Target, a plasmid stabilization protein from Coriobacteriales (possibly one domain of it): MAYAVELTEYAESFLLDNVTSERVLERIERSVEMLAEYPEAGPSYNPDYAAARPPFPCRYLPLSDTPFTLYYLTDDEAQLVTVFDIEWTAGDPRARFTFV

Starting binder, a 126-residue nanobody: QVQLVESGGGLVQAGDSLRLSCAASGRTLHIRLTAWFRQAPGKEREFVAAIKASGGSTYYADSVRGRFTISKDNAKNTVNLRMNSLKSEDTAIYYCAARLLFSPAGLYNEDYYSYWGQGTQVTVSS

The site is a helical face with hydrophobic residues (L15, L16, L25, V32) flanked by glutamates (E12, E22, E26, E29, E33), beside a strand running from A4 to L7. The nanobody reaches it mainly through CDR1 and CDR3. Numbering is sequential along each chain, with no antibody scheme. Mutated residues always belong to the binder, and their contact partners to the target. All structures and binding outcomes here come from computation, and none has been measured. Each mutant is built on and compared with the working design, meaning the best so far.

The first mutant is L100K/Y112I/Y115P, all in CDR3. L100 rests against E12 and L16, Y112 grazes E6, and Y115 grazes E12 and L16. Predicted binding is weaker, and the model cannot place the binder reliably. Lysine may suit L16 poorly despite the nearby acid, but either tyrosine substitution could also contribute.

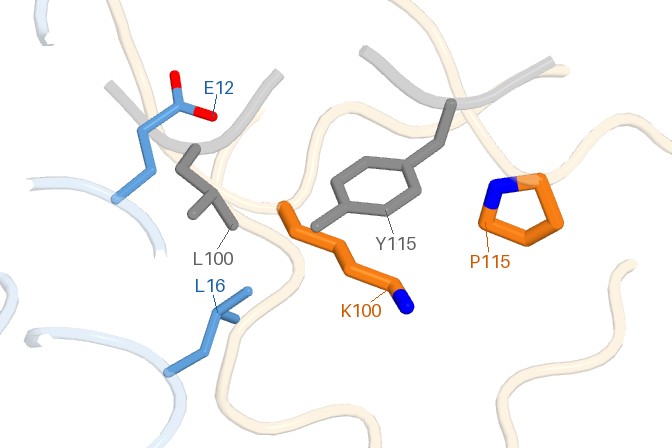
L100K and Y115P near target E12 and L16, with old side chains gray, new ones orange and target residues blue. Only one of the repeated predictions is pictured each time, with dashes for its possible hydrogen bonds; a bond that most other predictions lack is treated as absent in the text.

R32G/L100P/S103G changes CDR1's R32, which forms salt bridges with E22 and E29, along with L100 and S103, which brushes Y3, A4 and V5. The result is a large predicted loss, with no dependable binding geometry. Glycine cannot make the salt bridges, and proline may distort CDR3.

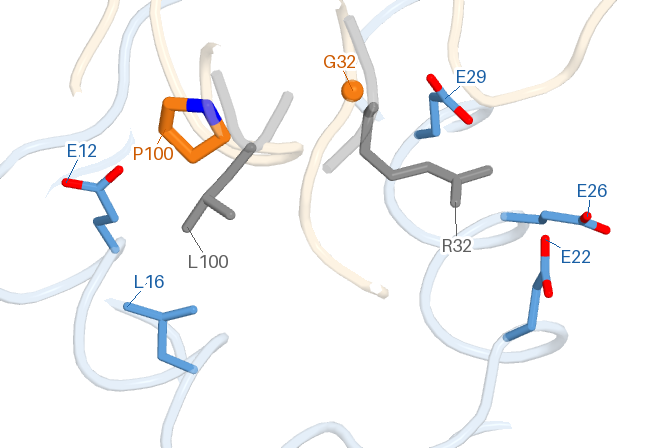
R32G and L100P laid onto the earlier design's pose, with target E12, L16, E22, E26 and E29.

R99G/S103A/Y108G shortens three CDR3 side chains. R99 and S103 make only glancing contact around V5, and Y108 has no lasting partner. Predicted binding is essentially unchanged. A103 still grazes V5 and neither glycine engages the target, so the original side chains seem to add little in this setting. The starting sequence remains the working design.

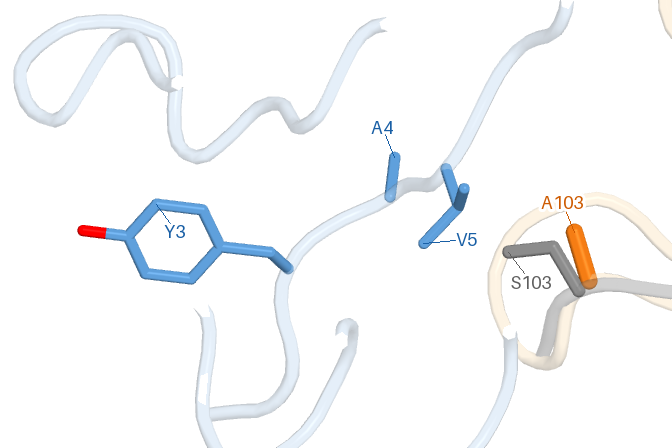
S103A beside target Y3, A4 and V5.

In S103T/P104R/Y112H, the old serine skims the Y3 to V5 stretch, the proline makes no sustained contact, and the tyrosine skims E6. This combination is expected to help, and it becomes the working design. T103 nestles against V5, V32 and E33, R104 hydrogen-bonds to E33 through its backbone, and H112 stays peripheral. Nearby, L101 gains contact with E29 and F102 adds a backbone hydrogen bond to it.

Threonine's extra methyl plausibly suits the two valines, while replacing proline frees a backbone NH for hydrogen bonding. Both could seat CDR3 more closely, though no mutation is isolated.

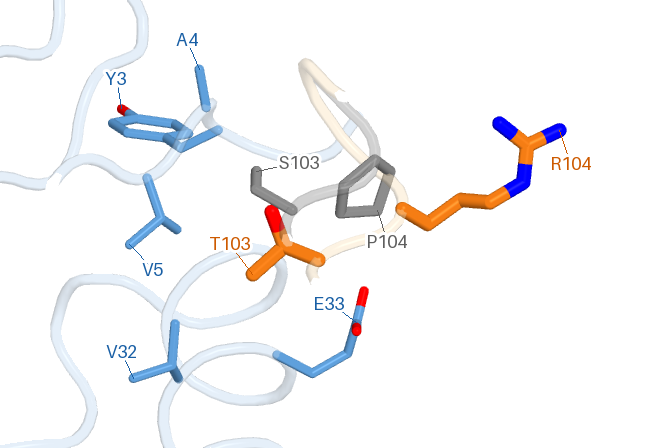
S103T and P104R with target Y3, A4, V5, V32 and E33.

R27T/A53L/E110P alters one position in each CDR. R27 lies against L16, hydrogen-bonds to its backbone and now forms a salt bridge with D17, whereas A53 and E110 have no regular partners. The mutant is a poorer predicted binder. T27 only brushes L16, and L53 and P110 stay off the target. The lost arginine contacts are the visible change, but the cost could also come from an effect on loop shape.

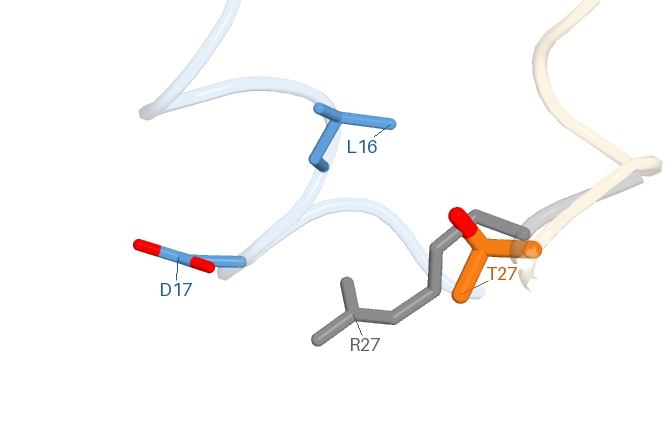
R27T next to target L16 and D17.

R32K/S54G/T103S looks chemically mild. In the working design R32 pairs with E22, E26 and E29, S54 in CDR2 grazes E22 and E26, and T103 sits against V5, V32 and E33. The set is computed to be strongly unfavorable and yields no trustworthy placement. Lysine may be unable to span the acids as arginine's broad guanidinium does, and serine gives up the methyl at 103.

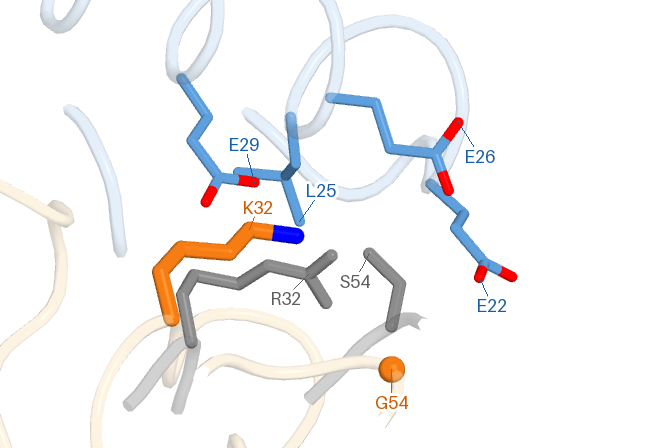
R32K and S54G with target E22, L25, E26 and E29.

L29V/L100F/F102L exchanges hydrophobic residues for other hydrophobic ones. L29 contacts T20, E22 and L25, L100 covers E12, L15 and L16, and F102 lies along E29 and E33. Predicted binding is much weaker, and the complex is left unresolved. This suggests that shape matters as well as greasiness at one or more of these positions.

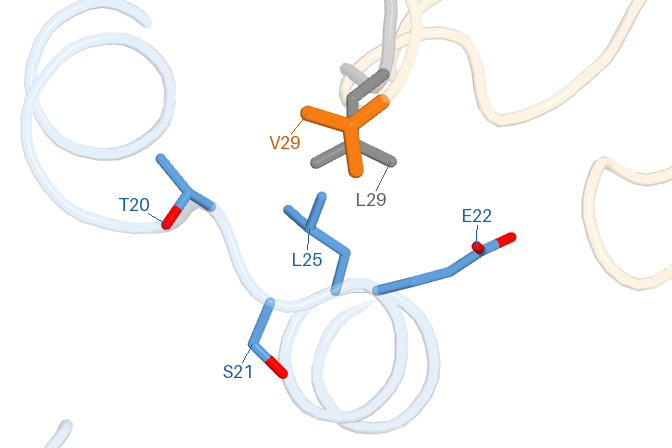
L29V near target T20, S21, E22 and L25.

T103G/R104E/E110P changes T103, set against V5, V32 and E33, R104, whose backbone bonds to E33, and the noncontacting E110. It is expected to hurt. None of the new residues holds on to the target, L101 loses L15 and I28, and R32 loses E26. Glycine probably loosens the loop, and a glutamate near E33 may be repelled.

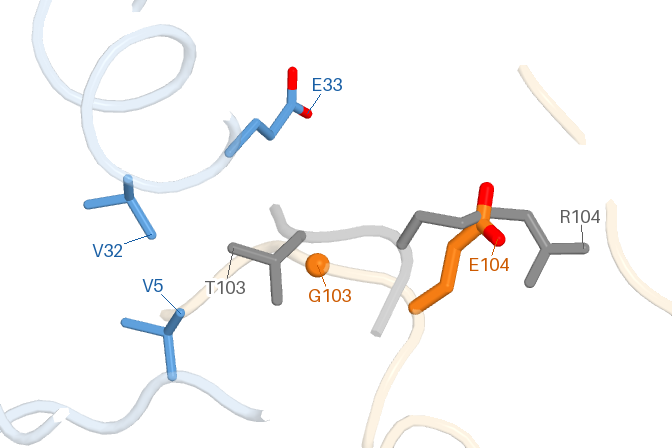
T103G and R104E with target V5, V32 and E33.

L101R/T103S/R104K pairs conservative swaps at the E33-facing positions 103 and 104 with replacement of L101, which lies among L7, L15, I28, E29 and V32. A large predicted loss follows, without a credible docked arrangement. Putting a charge into that mostly hydrophobic hollow is a likely cause, perhaps compounded by the missing threonine methyl.

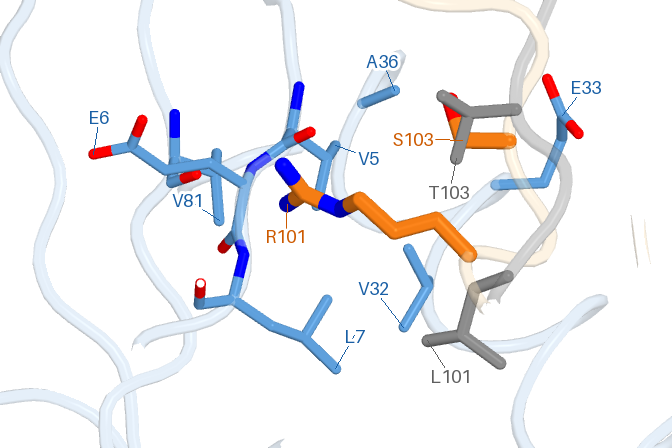
L101R and T103S laid onto the earlier design's pose, with target V5, L7, V32, E33 and A36.

R27K/R32S/R99K replaces three arginines. R27 engages L16 and D17, R32 bridges E22, E26 and E29, and R99 now hydrogen-bonds to the backbone of V5. This is a far poorer predicted binder whose position is uncertain. Both lysines retain their charge, while serine offers neither charge nor reach, making position 32 a reasonable suspect.

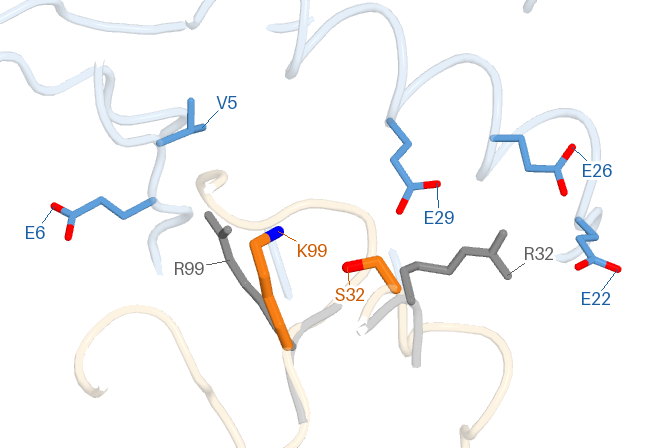
R32S and R99K laid onto the earlier design's pose, with target V5, E6, E22, E26 and E29.

R32Q/S54D/R99L involves the same R32 salt bridges and R99 hydrogen bond, plus S54 at the fringe of E22 and E26. It is expected to hurt badly, and the model settles on no clear complex. Removing a positive charge and adding a negative one beside the glutamates probably creates repulsion, and leucine's side chain cannot bond to V5.

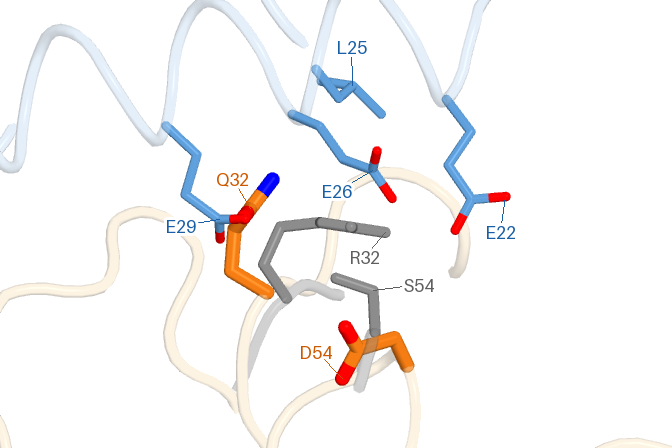
R32Q and S54D laid onto the earlier design's pose, with target E22, L25, E26 and E29.

With L29P/R32L/L100F, the affected contacts are L29's with T20, E22 and L25, R32's with the glutamate cluster, and L100's with E12, L15 and L16. Predicted binding falls sharply and no reliable pose emerges. Leucine cannot balance the acids, and proline may bend CDR1, although their effects cannot be separated from that of the phenylalanine.

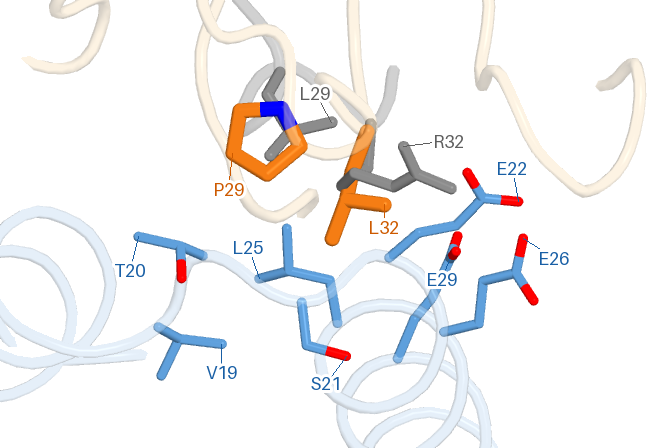
L29P and R32L with target T20, E22, L25, E26 and E29.

R27T/G55D/E110P replaces R27, the partner of L16 and D17, and two residues with no persistent contact, G55 in CDR2 and E110. The outcome is a predicted gain, and all three mutations enter the working design. T27 merely skims L16, while D55 and P110 do not engage the target, so the contacts do not explain the improvement.

The earlier R27T/A53L/E110P differs only in its CDR2 mutation. The opposite outcomes therefore point to G55D helping, A53L hurting, or both, perhaps through loop conformation. R27's contacts appear dispensable in this context.

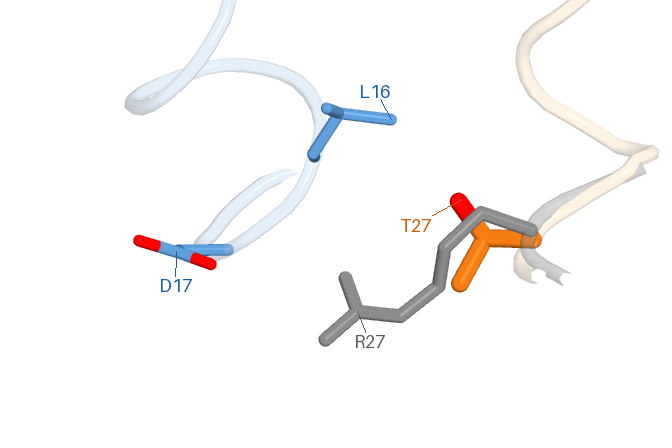
R27T beside target L16 and D17.

L29I/T103V/S114F changes L29, now against E22 and L25, T103, against V5, V32 and E33, and S114, which hydrogen-bonds to E12. The combination is computed to be unfavorable. I29 shifts to T20 and L25, V103 keeps only V5, and F114 leans on E12 without the hydrogen bond. Valine is about the size of threonine, so the hydroxyl at 103 may matter as well as the methyl.

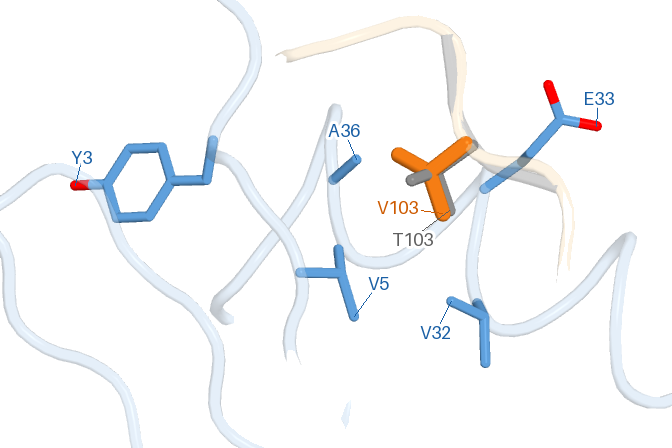
T103V with target Y3, V5, V32, E33 and A36.

In R99E/L100V/S114T, the outgoing residues bond to the V5 backbone, cover E12, L15 and L16, and bond to E12, respectively. Predicted binding is far weaker. E99 places a negative charge near E12, V100 reaches neither leucine, and T114 only grazes E12. S54 picks up E26, but L101 loses L15, T103 loses V32 and A105 loses A2. Repulsion and a shorter hydrophobic side chain plausibly unseat CDR3 together.

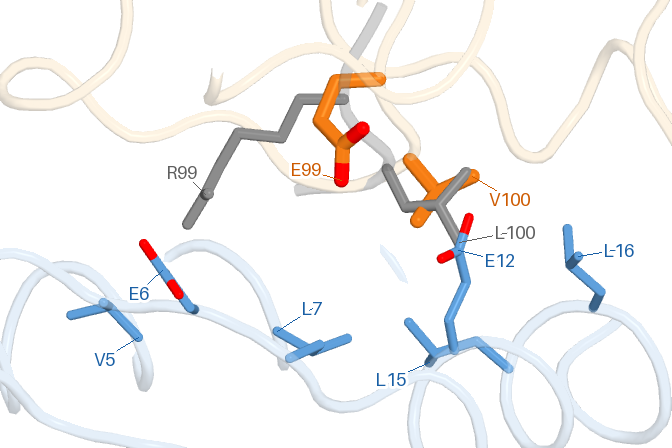
L100V and R99E with target V5, E6, L7, E12, L15 and L16.

R32Q/R99I/L101Q alters the arginine on the glutamate cluster, the arginine bonded to V5, and the leucine among L7, L15, E29 and V32. The predicted loss is large, and the binder's placement is unreliable. Glutamine likely suits neither spot, being uncharged where the target is acidic and polar where it is hydrophobic.

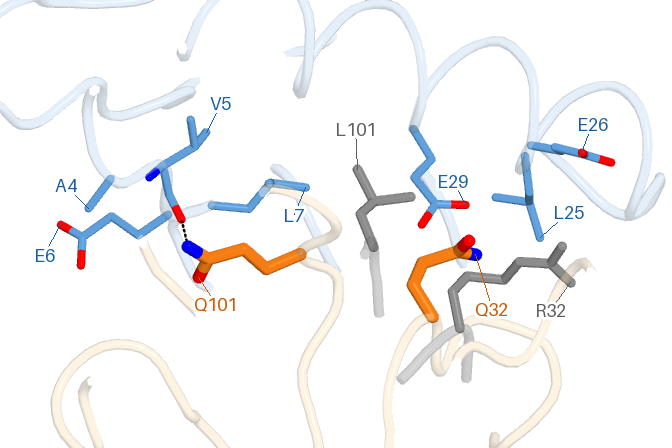
L101Q and R32Q with target L7, L25, E26 and E29 and the A4 to E6 stretch.

R99Y/L101D/R104K again changes the V5-bonded R99 and the hydrophobic contact at L101, this time with R104, backbone-bonded to E33. It is computed to be very unfavorable, with no convincing bound structure. Aspartate at 101 would face both nonpolar side chains and the like charge of E29, which may be the main problem.

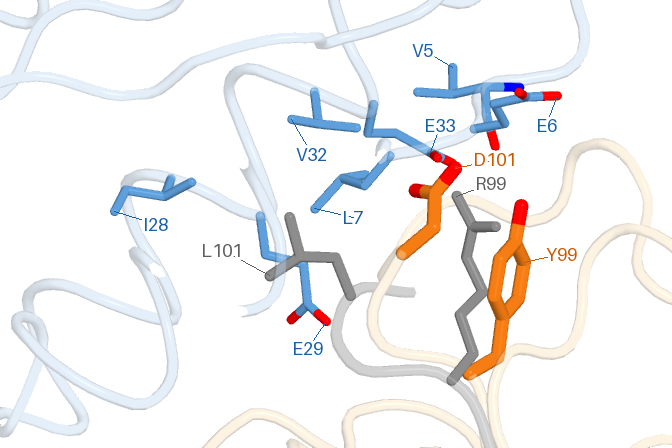
L101D and R99Y laid onto the earlier design's pose, with target V5, L7, I28, E29, V32 and E33.

L100F/L101F/S114P enlarges the leucines that together cover L7, E12, L15, L16, E29 and V32, and replaces the serine bonded to E12. Predicted binding is weaker. Both rings keep the leucines' partners and F101 adds I28, but P114 loses the hydrogen bond. Elsewhere K52 gains a salt bridge with E33, T103 trades V32 for A36, A105 gains Y3, and F102 loses its close fit against E29. The rings seem to be accommodated by shifting the loop, and either that shift or the proline could explain the loss.

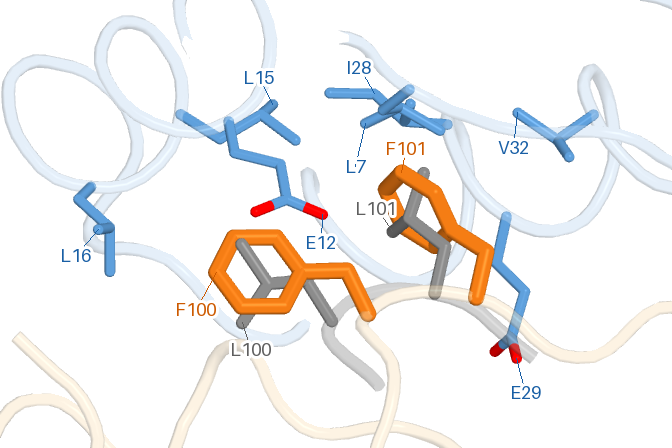
L101F and L100F with target L7, E12, L15, L16, I28, E29 and V32.

L29K/S54G/Y115W changes L29, against E22 and L25, S54, which brushes E26 and E29, and Y115, now hydrogen-bonded to E12. This mutant is a much poorer predicted binder. K29 contacts T20 and bonds to its backbone but leaves L25, and G54 and W115 have no stable contacts. R32 gains contact with E26, while L100 loses L15 and T103 loses V32. The new contacts apparently cannot make up for the lost hydrophobic fit and tyrosine hydrogen bond.

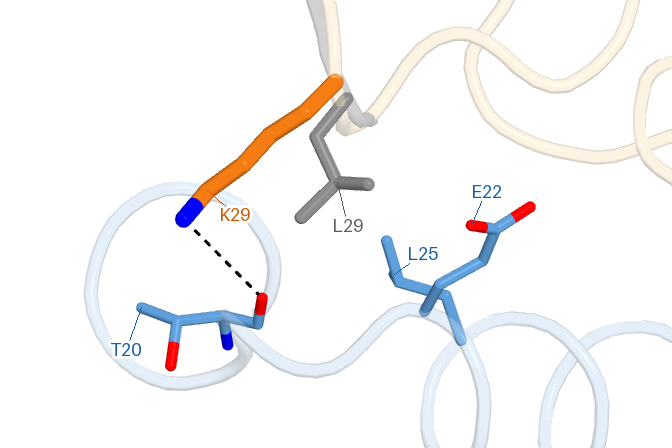
L29K with target T20, E22 and L25.

The best design overall carries R27T/G55D/S103T/P104R/E110P/Y112H. It is a far better predicted binder than the start, although confidence in its modelled interface is only moderate.

Final sequence: QVQLVESGGGLVQAGDSLRLSCAASGTTLHIRLTAWFRQAPGKEREFVAAIKASDGSTYYADSVRGRFTISKDNAKNTVNLRMNSLKSEDTAIYYCAARLLFTRAGLYNPDHYSYWGQGTQVTVSS

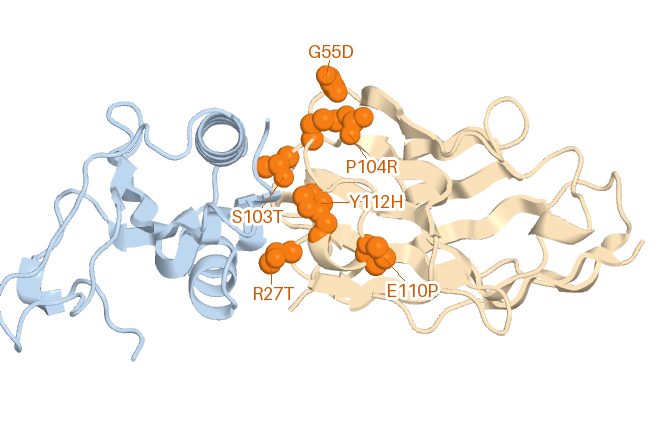
The whole final complex, with the target pale blue, the binder pale orange and side chains that differ from the start as orange spheres.

Because the mutations come in groups, preferences at single positions remain inferences. The predictions favor a hydrophobic center, with binder L100 over target L15 and L16, L101 among L7, L15 and V32, and L29 against L25. Every mutant replacing one of these leucines fares worse, even with another hydrophobic residue. Binder H30 also lies against L15, L16 and L25 and bonds to the target backbone, but it is never varied.

Around that center, the predictions favor arginine at binder position 32 for target E22, E26 and E29, and threonine at 103 for V5, V32 and E33. Binder F102 and R104 supply backbone hydrogen bonds to E29 and E33, which argues against proline there. The hydroxyl-bearing S114 and Y115 suit target E12. R99 is worth keeping once it bonds to V5, although the starting design tolerates a mutant with glycine there.

The changes to avoid are charged or polar residues at the leucine positions, acids facing the target's glutamates, and any replacement of R32, including lysine. Extra positive charge is no general remedy on this acidic surface, since the predictions favor it where it can reach the acids without displacing a hydrophobic contact.